Engineer: The target is a transglycosylase from Clostridium botulinum, possibly a single domain of it.

Target sequence: MENYNIVICDRCKKEINIGEDSLKEKKINNDVVKYFECDRCGKKYIYIVEDEFTMLKQNKICKLQKKVERELQGLNEKKVIKYNKDIRKIMKDVTEYQRRIKRKYENF

Starting nanobody, numbered sequentially along the chain: QVQLVESGGGLVQAGGSLRLSCAASGSISSFNALGWYRQAPGKQRELVAAIMKYVPTSYADSVKGRFTLSRDNAKNTVYLQMNSLKPEDTAVYYCNVLDDRIYWGQGTQVTVSS

Computed backbone of the complex, before any changes:
């Protein structure tokens, strides 16, 4: 219950506490826009747009994470580092994609 | 190089709660993955909970619904809220960070008495 992340609103400078109950979703066509709001000025912050491309990449990251978790339990450092590099490449691609797709929804 | 310091372990009765903390010597928002593993005497180290960007938090089946992983990026701290503790949760709990290398804390003992 005390699971806060704290960010600063860049519009009004208020500290925003992001907990489970402050995270919101809006479905637009086949996409899910996940966001939170500054409770002072109402500015919306999209943290992810889940479209088909993003969800496929999320599934791939999930599968690799299971491999990382298994190899960490077995203390197989080489395999952990290998799988983590694969995850990092996918995360980089998703991050660049998210920067572009968020502009599609900047006024949702 | 990343330094991890765990705290919050201790002795608790079954059904009780504990909150573990892991303070990191770097920005936790830049790490690939971070989480908690545990090891009971004579057993292999096992996943408890792990968080990674873009995917849901991973929990071991044995702790789902009882444990909650969270983070405070401003304090560079990861938390593990452990509720409804059972004697089988008794273990040393280790904070873990994945970046270009694997980083482990020294561990904090959790003991759950019946």
């Amino acid at each position: 219950m005390e699971n806060y992340n704290i960010v600063i609103c860049d519009r009004c400078k208020k500290e925003i506490n992001i907990g489970e109950d402050s995270l919101k979703e809006k479905k637009i066509n086949n996409d899910v826009v996940k966001y939170f709001e500054c409770d002072r000025c109402g500015k919306k912050y999209i943290y992810i747009v889940e479209d088909e491309f993003t969800m496929l990449k999320q599934n791939k990251i999930c599968k690799l994470q299971k491999k990382v978790e298994r190899e960490l339990q077995g203390l197989n450092e080489k395999k952990v580092i290998k799988y983590n590099k694969d995850i990092r490449k996918i995360m980089k691609d998703v991050t660049e994609y998210q920067r572009r797709i968020k502009r599609k929804y900047e006024n949702f | 190089q990343v330094q991890l310091v765990e705290s919050g372990g201790g002795l608790v009765q079954a059904g009780g709660s504990l909150r573990l903390s892991c303070a990191a010597s770097g920005s936790i928002s830049s790490f690939n993955a971070l989480g908690w593993y545990r090891q009971a005497p004579g057993k292999q180290r096992e996943l408890v909970a792990a968080i990674m960007k873009y995917v849901p938090t991973s929990y071991a089946d044995s702790v789902k619904g009882r444990f909650t992983l969270s983070r405070d990026n401003a304090k560079n701290t990861v938390y593990l809220q452990m509720n409804s503790l059972k004697p089988e949760d008794t273990a040393v709990y280790y904070c873990n960070v994945l970046d270009d290398r694997i980083y482990w804390g020294q561990g904090t003992q959790v003991t759950v008495s019946s």

Analyst: Nothing here is measured; every structure and every effect on binding is a computed prediction.

Engineer: Does L98F reduce binding to the target?

Analyst: Yes, it is predicted to reduce it sharply. In CDR3, Leu98 rests against the target's Leu72, Val80 and Asn84. With phenylalanine there, no reliable binding pose emerges, perhaps because the rigid ring is too bulky for that space.

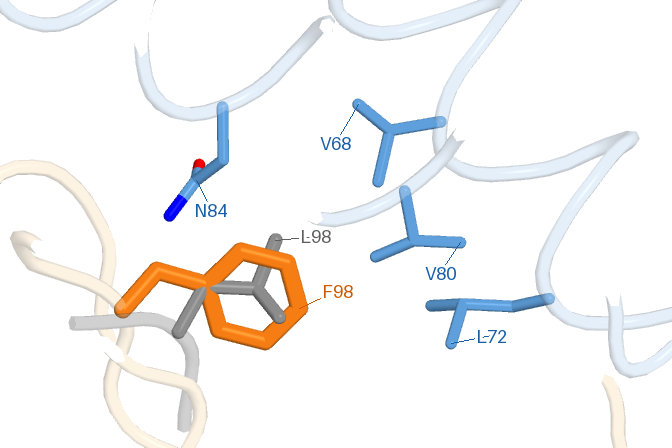
Close-up of L98F, with the old side chain gray, the new one orange and the target's Val68, Leu72, Val80 and Asn84 blue. The close-ups each come from a single predicted structure, whose polar contacts are dashed; some don't hold up in repeat predictions, and the text doesn't count them.

Engineer: Predict the consequence of I102L for target engagement.

Analyst: Probably much weaker engagement. Ile102, also in CDR3, lies against the target's Leu72, Glu77 and Val80, and the leucine variant has no convincing placement. Leucine is the same size but branches farther from the backbone, so shape seems to matter.

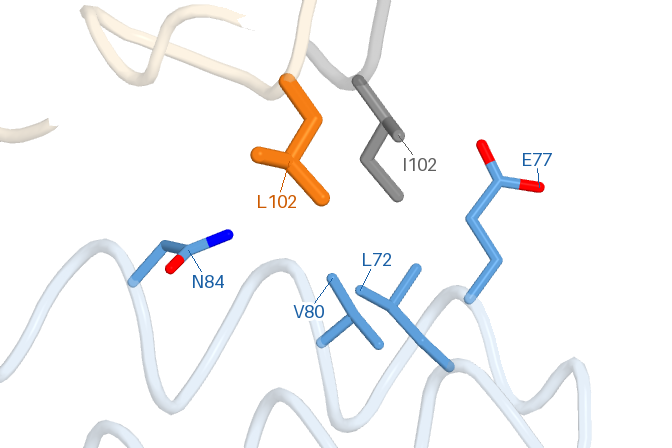
I102L beside the target's Leu72, Glu77, Val80 and Asn84.

Engineer: Is the T57I variant predicted to be the better binder here?

Analyst: Yes, predicted better. Neither threonine nor isoleucine at this CDR2 position touches the target consistently, though the binder's Ile102 gains a contact with the target's Ile81. The local contacts don't explain the improvement. T57I joins the running best, on which further designs build.

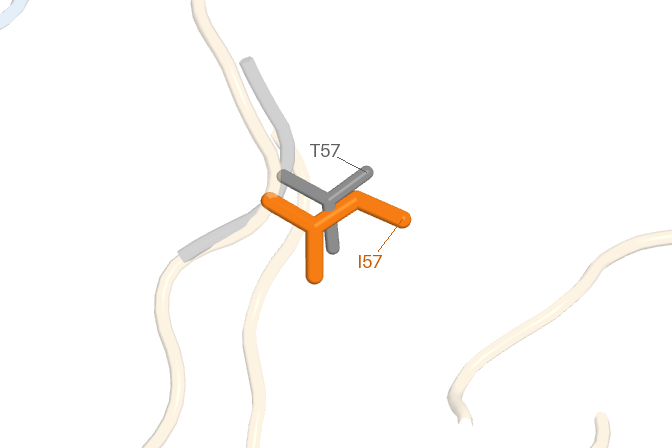
T57I, with no target residue near enough to draw.

Engineer: Does Y54R reduce binding?

Analyst: Yes, the predicted loss is large. Tyr54 in CDR2 nestles among the target's Ile48, Ile61, Met91 and Val94, and hydrogen-bonds to Thr95 and, through its backbone, Gln58. Arginine leaves the pose uncertain, plausibly because its charge is costly to bury among hydrophobic side chains.

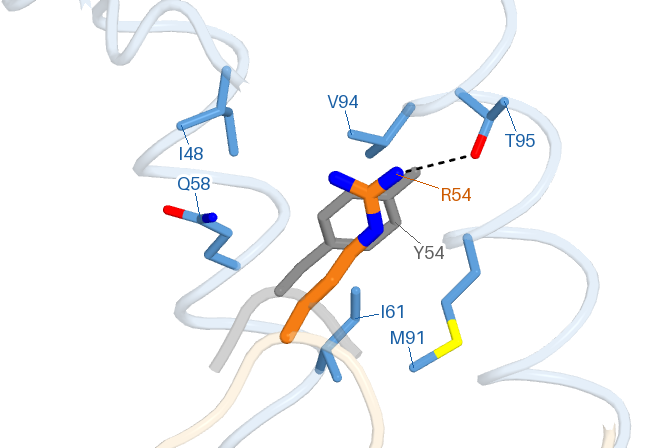
Y54R among the target's Ile48, Gln58, Ile61, Met91, Val94 and Thr95.

Engineer: What would N96W do to target engagement?

Analyst: Probably weaken it greatly. Asn96 in CDR3 only grazes the target's Leu72. Tryptophan packs against it, but the pose shifts. The binder's Tyr37 and Leu47 change partners, and its Asn32 loses the target's Arg88. The large ring seems to gain its contact by displacing the wider interface.

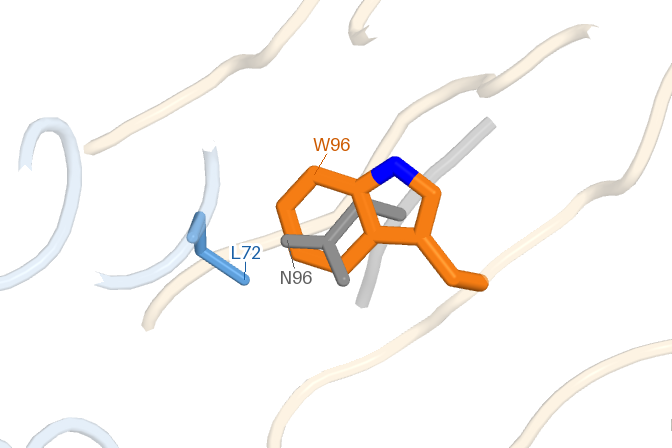
N96W beside the target's Leu72.

Engineer: Is M52L+I102L predicted to bind better?

Analyst: No, predicted far worse. Met52 in CDR2 reaches the target's Gln65, Val68, Ile87 and Met91, but the double mutant finds no dependable pose. Leucine may lack methionine's reach, yet I102L does similar damage alone, so M52L can't be judged separately.

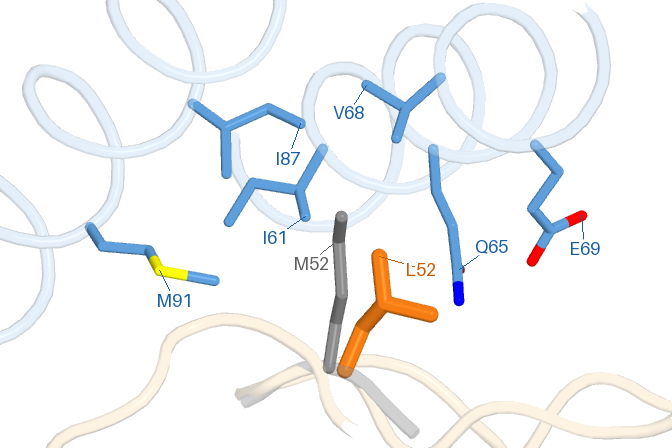
M52L laid onto the earlier design's pose, with the target's Ile61, Gln65, Val68, Glu69, Ile87 and Met91.

Engineer: Does M52F+I102L reduce binding?

Analyst: Yes, it is expected to fall steeply. The binder again lacks a credible placement. A stiff ring might fit the target's Val68, Ile87 and Met91 less well than flexible methionine, but I102L could account for the whole loss.

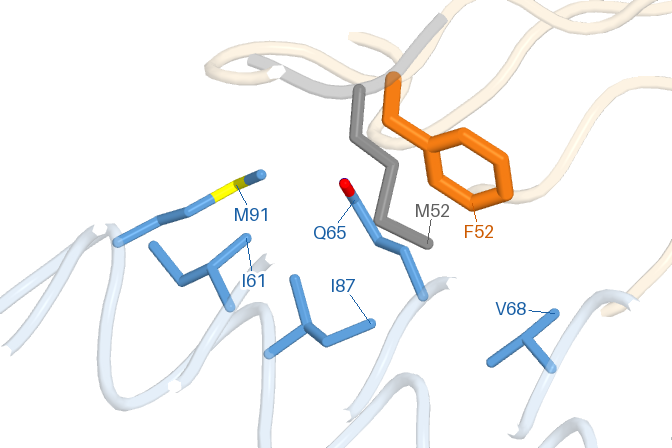
M52F near the target's Ile61, Gln65, Val68, Ile87 and Met91.

Engineer: Predict the consequence of V55M+D100H.

Analyst: Probably much weaker engagement. Met55 in CDR2 keeps valine's contacts with the target's Gln58, Ile61 and Cys62. His100 in CDR3 packs against and hydrogen-bonds to the target's Arg88, which aspartate only brushed. However, the framework's Tyr37 and Leu47 lose their hold on the target's Gln73, and the binder's Tyr54 leaves the target's Ile61. Those losses may outweigh the gains, though neither mutation can be singled out.

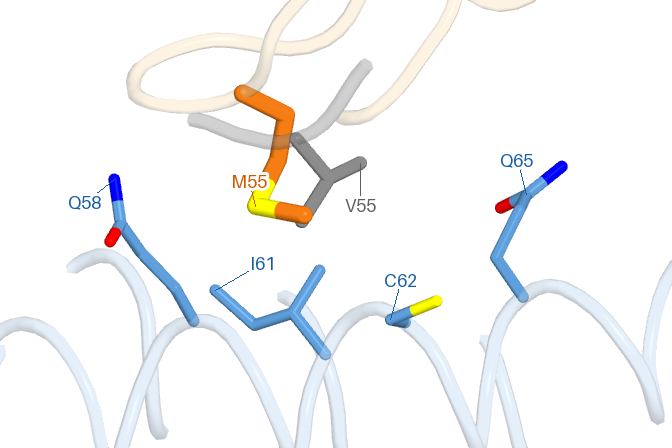
V55M against the target's Gln58, Ile61, Cys62 and Gln65.

Engineer: Is the Y54M variant predicted to be the better binder?

Analyst: No, predicted comparable, so the running best stands. Methionine keeps the backbone bond to the target's Gln58 and the packing with Met91 and Val94, while giving up Ile48, Ile61 and the Thr95 hydrogen bond. Set beside arginine, this suggests that hydrophobic filling matters more than tyrosine's ring or hydroxyl.

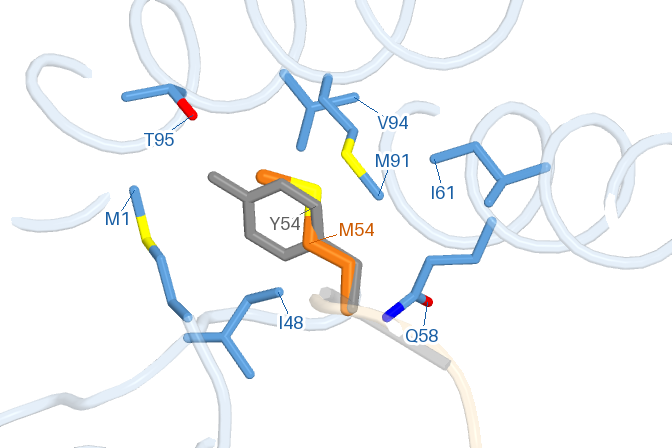
Y54M with the target's Met1, Ile48, Gln58, Ile61, Met91, Val94 and Thr95.

Engineer: Does A50F+I102L reduce binding?

Analyst: Yes, markedly, in the prediction. Ala50 in CDR2 just skims the target's Gln65 and Glu69, and the variant settles into no trustworthy pose. Phenylalanine could crowd that spot, but I102L again obscures its effect.

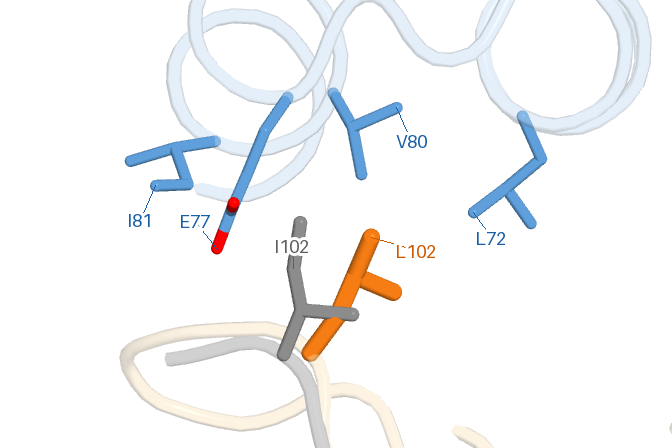
I102L beside the target's Leu72, Glu77, Val80 and Ile81.

Engineer: How would S58T affect engagement?

Analyst: Probably a large drop. Ser58 in CDR2 hydrogen-bonds to the target's Glu69, whereas threonine hardly reaches Glu69 or Gln65. The framework contacts with the target's Gln73 also vanish, and new ones elsewhere, including a salt bridge from the binder's Asp99 to the target's Arg88, don't compensate. The extra methyl may keep the hydroxyl from lining up.

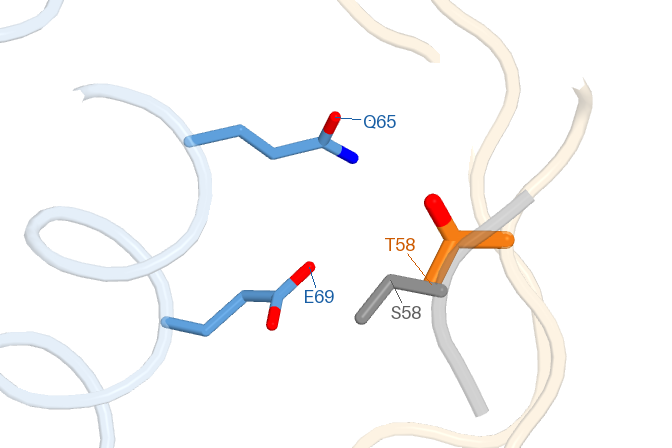
S58T near the target's Gln65 and Glu69.

Engineer: Is Y54F+I102L predicted to bind better?

Analyst: No, predicted far worse. Phe54 keeps most of tyrosine's packing but cannot hydrogen-bond to the target's Thr95. Leu102 makes only glancing contact with the target's Val80 and Asn84, and the binder's Asn32, Tyr37 and Leu47 lose interactions too. Since Met54 manages without the Thr95 bond, I102L is the likelier cause.

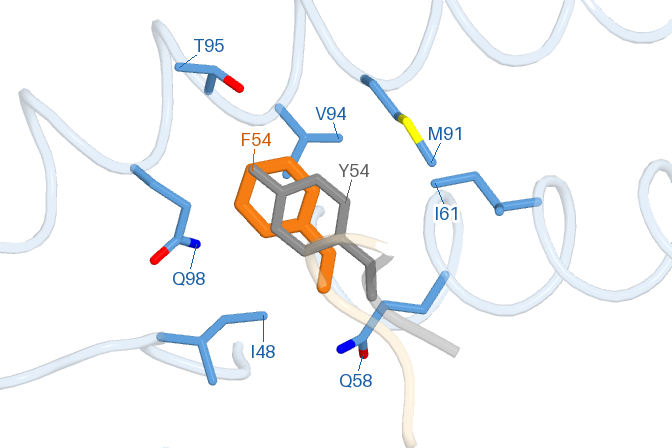
Y54F among the target's Ile48, Gln58, Ile61, Met91, Val94, Thr95 and Gln98.

Engineer: Does N32S reduce binding?

Analyst: Yes, it is predicted to reduce it. Asn32 in CDR1 hydrogen-bonds to the target's Asn84 and lies against Asn84, Arg88 and Met91. Serine keeps the bond but loses the packing, so it is probably too small to cover this stretch of helix.

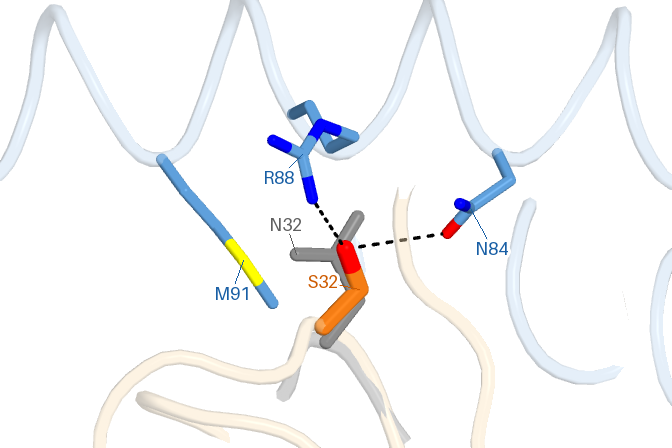
N32S facing the target's Asn84, Arg88 and Met91.

Engineer: Predict the consequence of N32D.

Analyst: Probably much weaker engagement, with no clear pose remaining. Aspartate has nearly asparagine's shape, and the target's Arg88 might seem to welcome it. But it cannot donate a side-chain hydrogen bond, and burying a charge beside the target's Met91 may be costly.

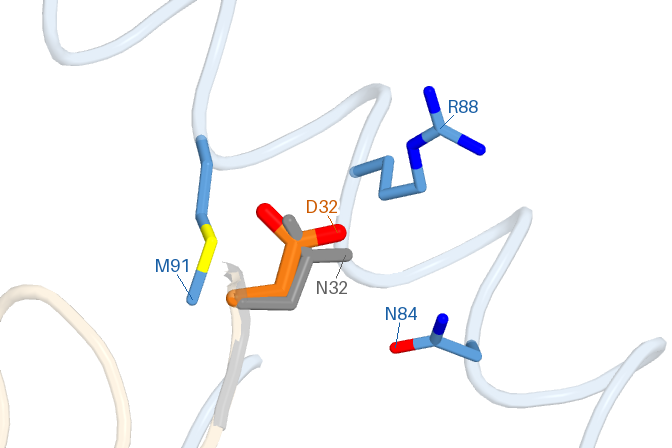
N32D laid onto the earlier design's pose, with the target's Asn84, Arg88 and Met91.

Engineer: Is the N32K variant predicted to be the better binder?

Analyst: No, predicted far worse, and its placement is also unresolved. Lysine is long and would bring a positive charge near the target's Arg88. With both charges faring poorly, the site appears to prefer a neutral side chain.

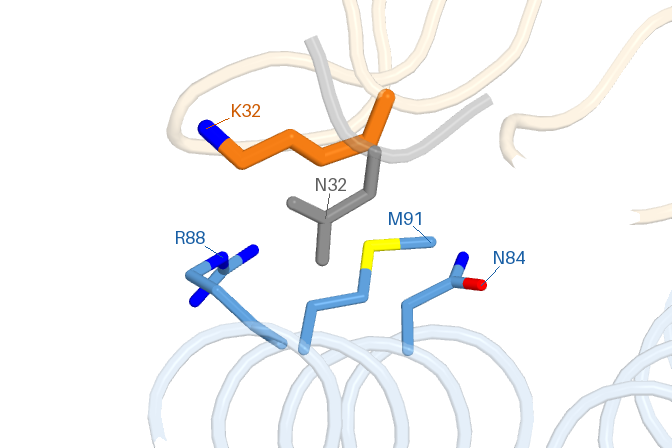
N32K near the target's Asn84, Arg88 and Met91.

Engineer: Does N32T+K53Q reduce binding?

Analyst: No, it is predicted to increase it, and both mutations join the running best. Thr32 keeps the hydrogen bond to the target's Asn84 and packs with Asn84, Ile87 and Met91, perhaps helped by the methyl that serine lacks. In CDR2, Lys53 leaned on the target's Met91, while Gln53 sits loosely by Met91 and Ile61 and removes a positive charge. The binder's Met52 gains the target's Ile61, and its Asp99 forms a salt bridge with the target's Arg88. Neither mutation appears alone, so the credit belongs to the pair.

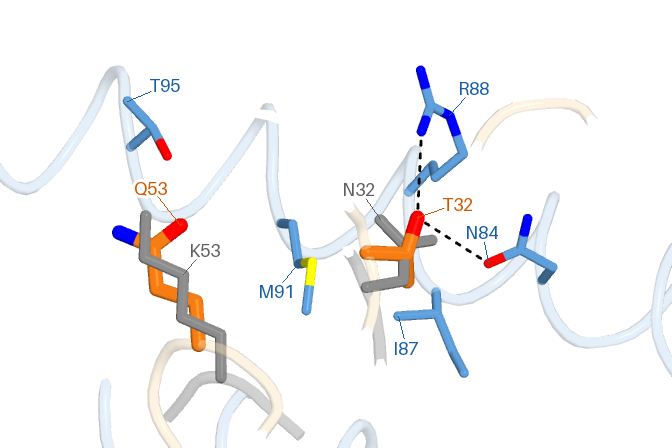
N32T+K53Q with the target's Asn84, Ile87, Arg88, Met91 and Thr95.

Engineer: Which design is best overall?

Analyst: The one carrying N32T+K53Q+T57I. It is predicted to bind far better than the start, with moderate confidence in the modelled interface.

Final sequence: QVQLVESGGGLVQAGGSLRLSCAASGSISSFTALGWYRQAPGKQRELVAAIMQYVPISYADSVKGRFTLSRDNAKNTVYLQMNSLKPEDTAVYYCNVLDDRIYWGQGTQVTVSS

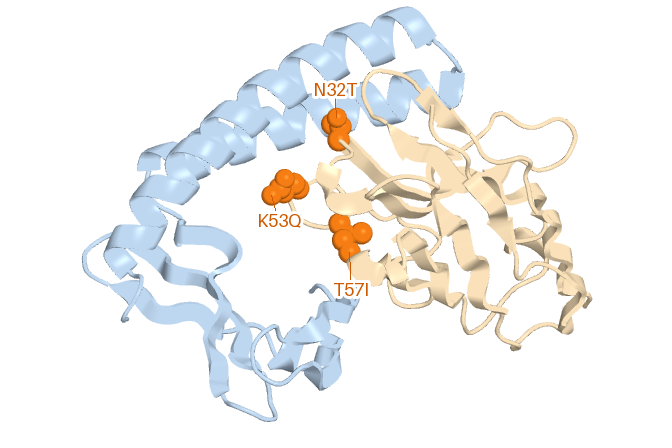
The final complex, with the target pale blue, the binder pale orange and the side chains changed from the start as orange spheres.

Engineer: What does this target want from a binder?

Analyst: The predictions favor close-fitting hydrophobic side chains along its helices, supported by a few hydrogen bonds. In CDR3, keep Leu98 and Ile102 on the target patch around Leu72, Val80 and Ile81, with Asp99 facing Asn84 and Arg88. In CDR2, they favor tyrosine or methionine at 54 against the target's Met91 and Val94, and serine at 58 for its Glu69. Met52 and Val55 also carry the interface, though neither is varied alone.

At binder position 32, they favor a compact, neutral residue that both bonds to the target's Asn84 and packs, ideally threonine paired with Gln53. Keep Ile57, which touches the target's Tyr4 in the final model, and preserve the framework's Tyr37, Leu47 and Trp104 around the target's Glu69, Leu72 and Gln73.

The predictions disfavor charge at binder position 32, arginine at 54, bulky rings at 96 and 98, and even the conservative-looking I102L and S58T.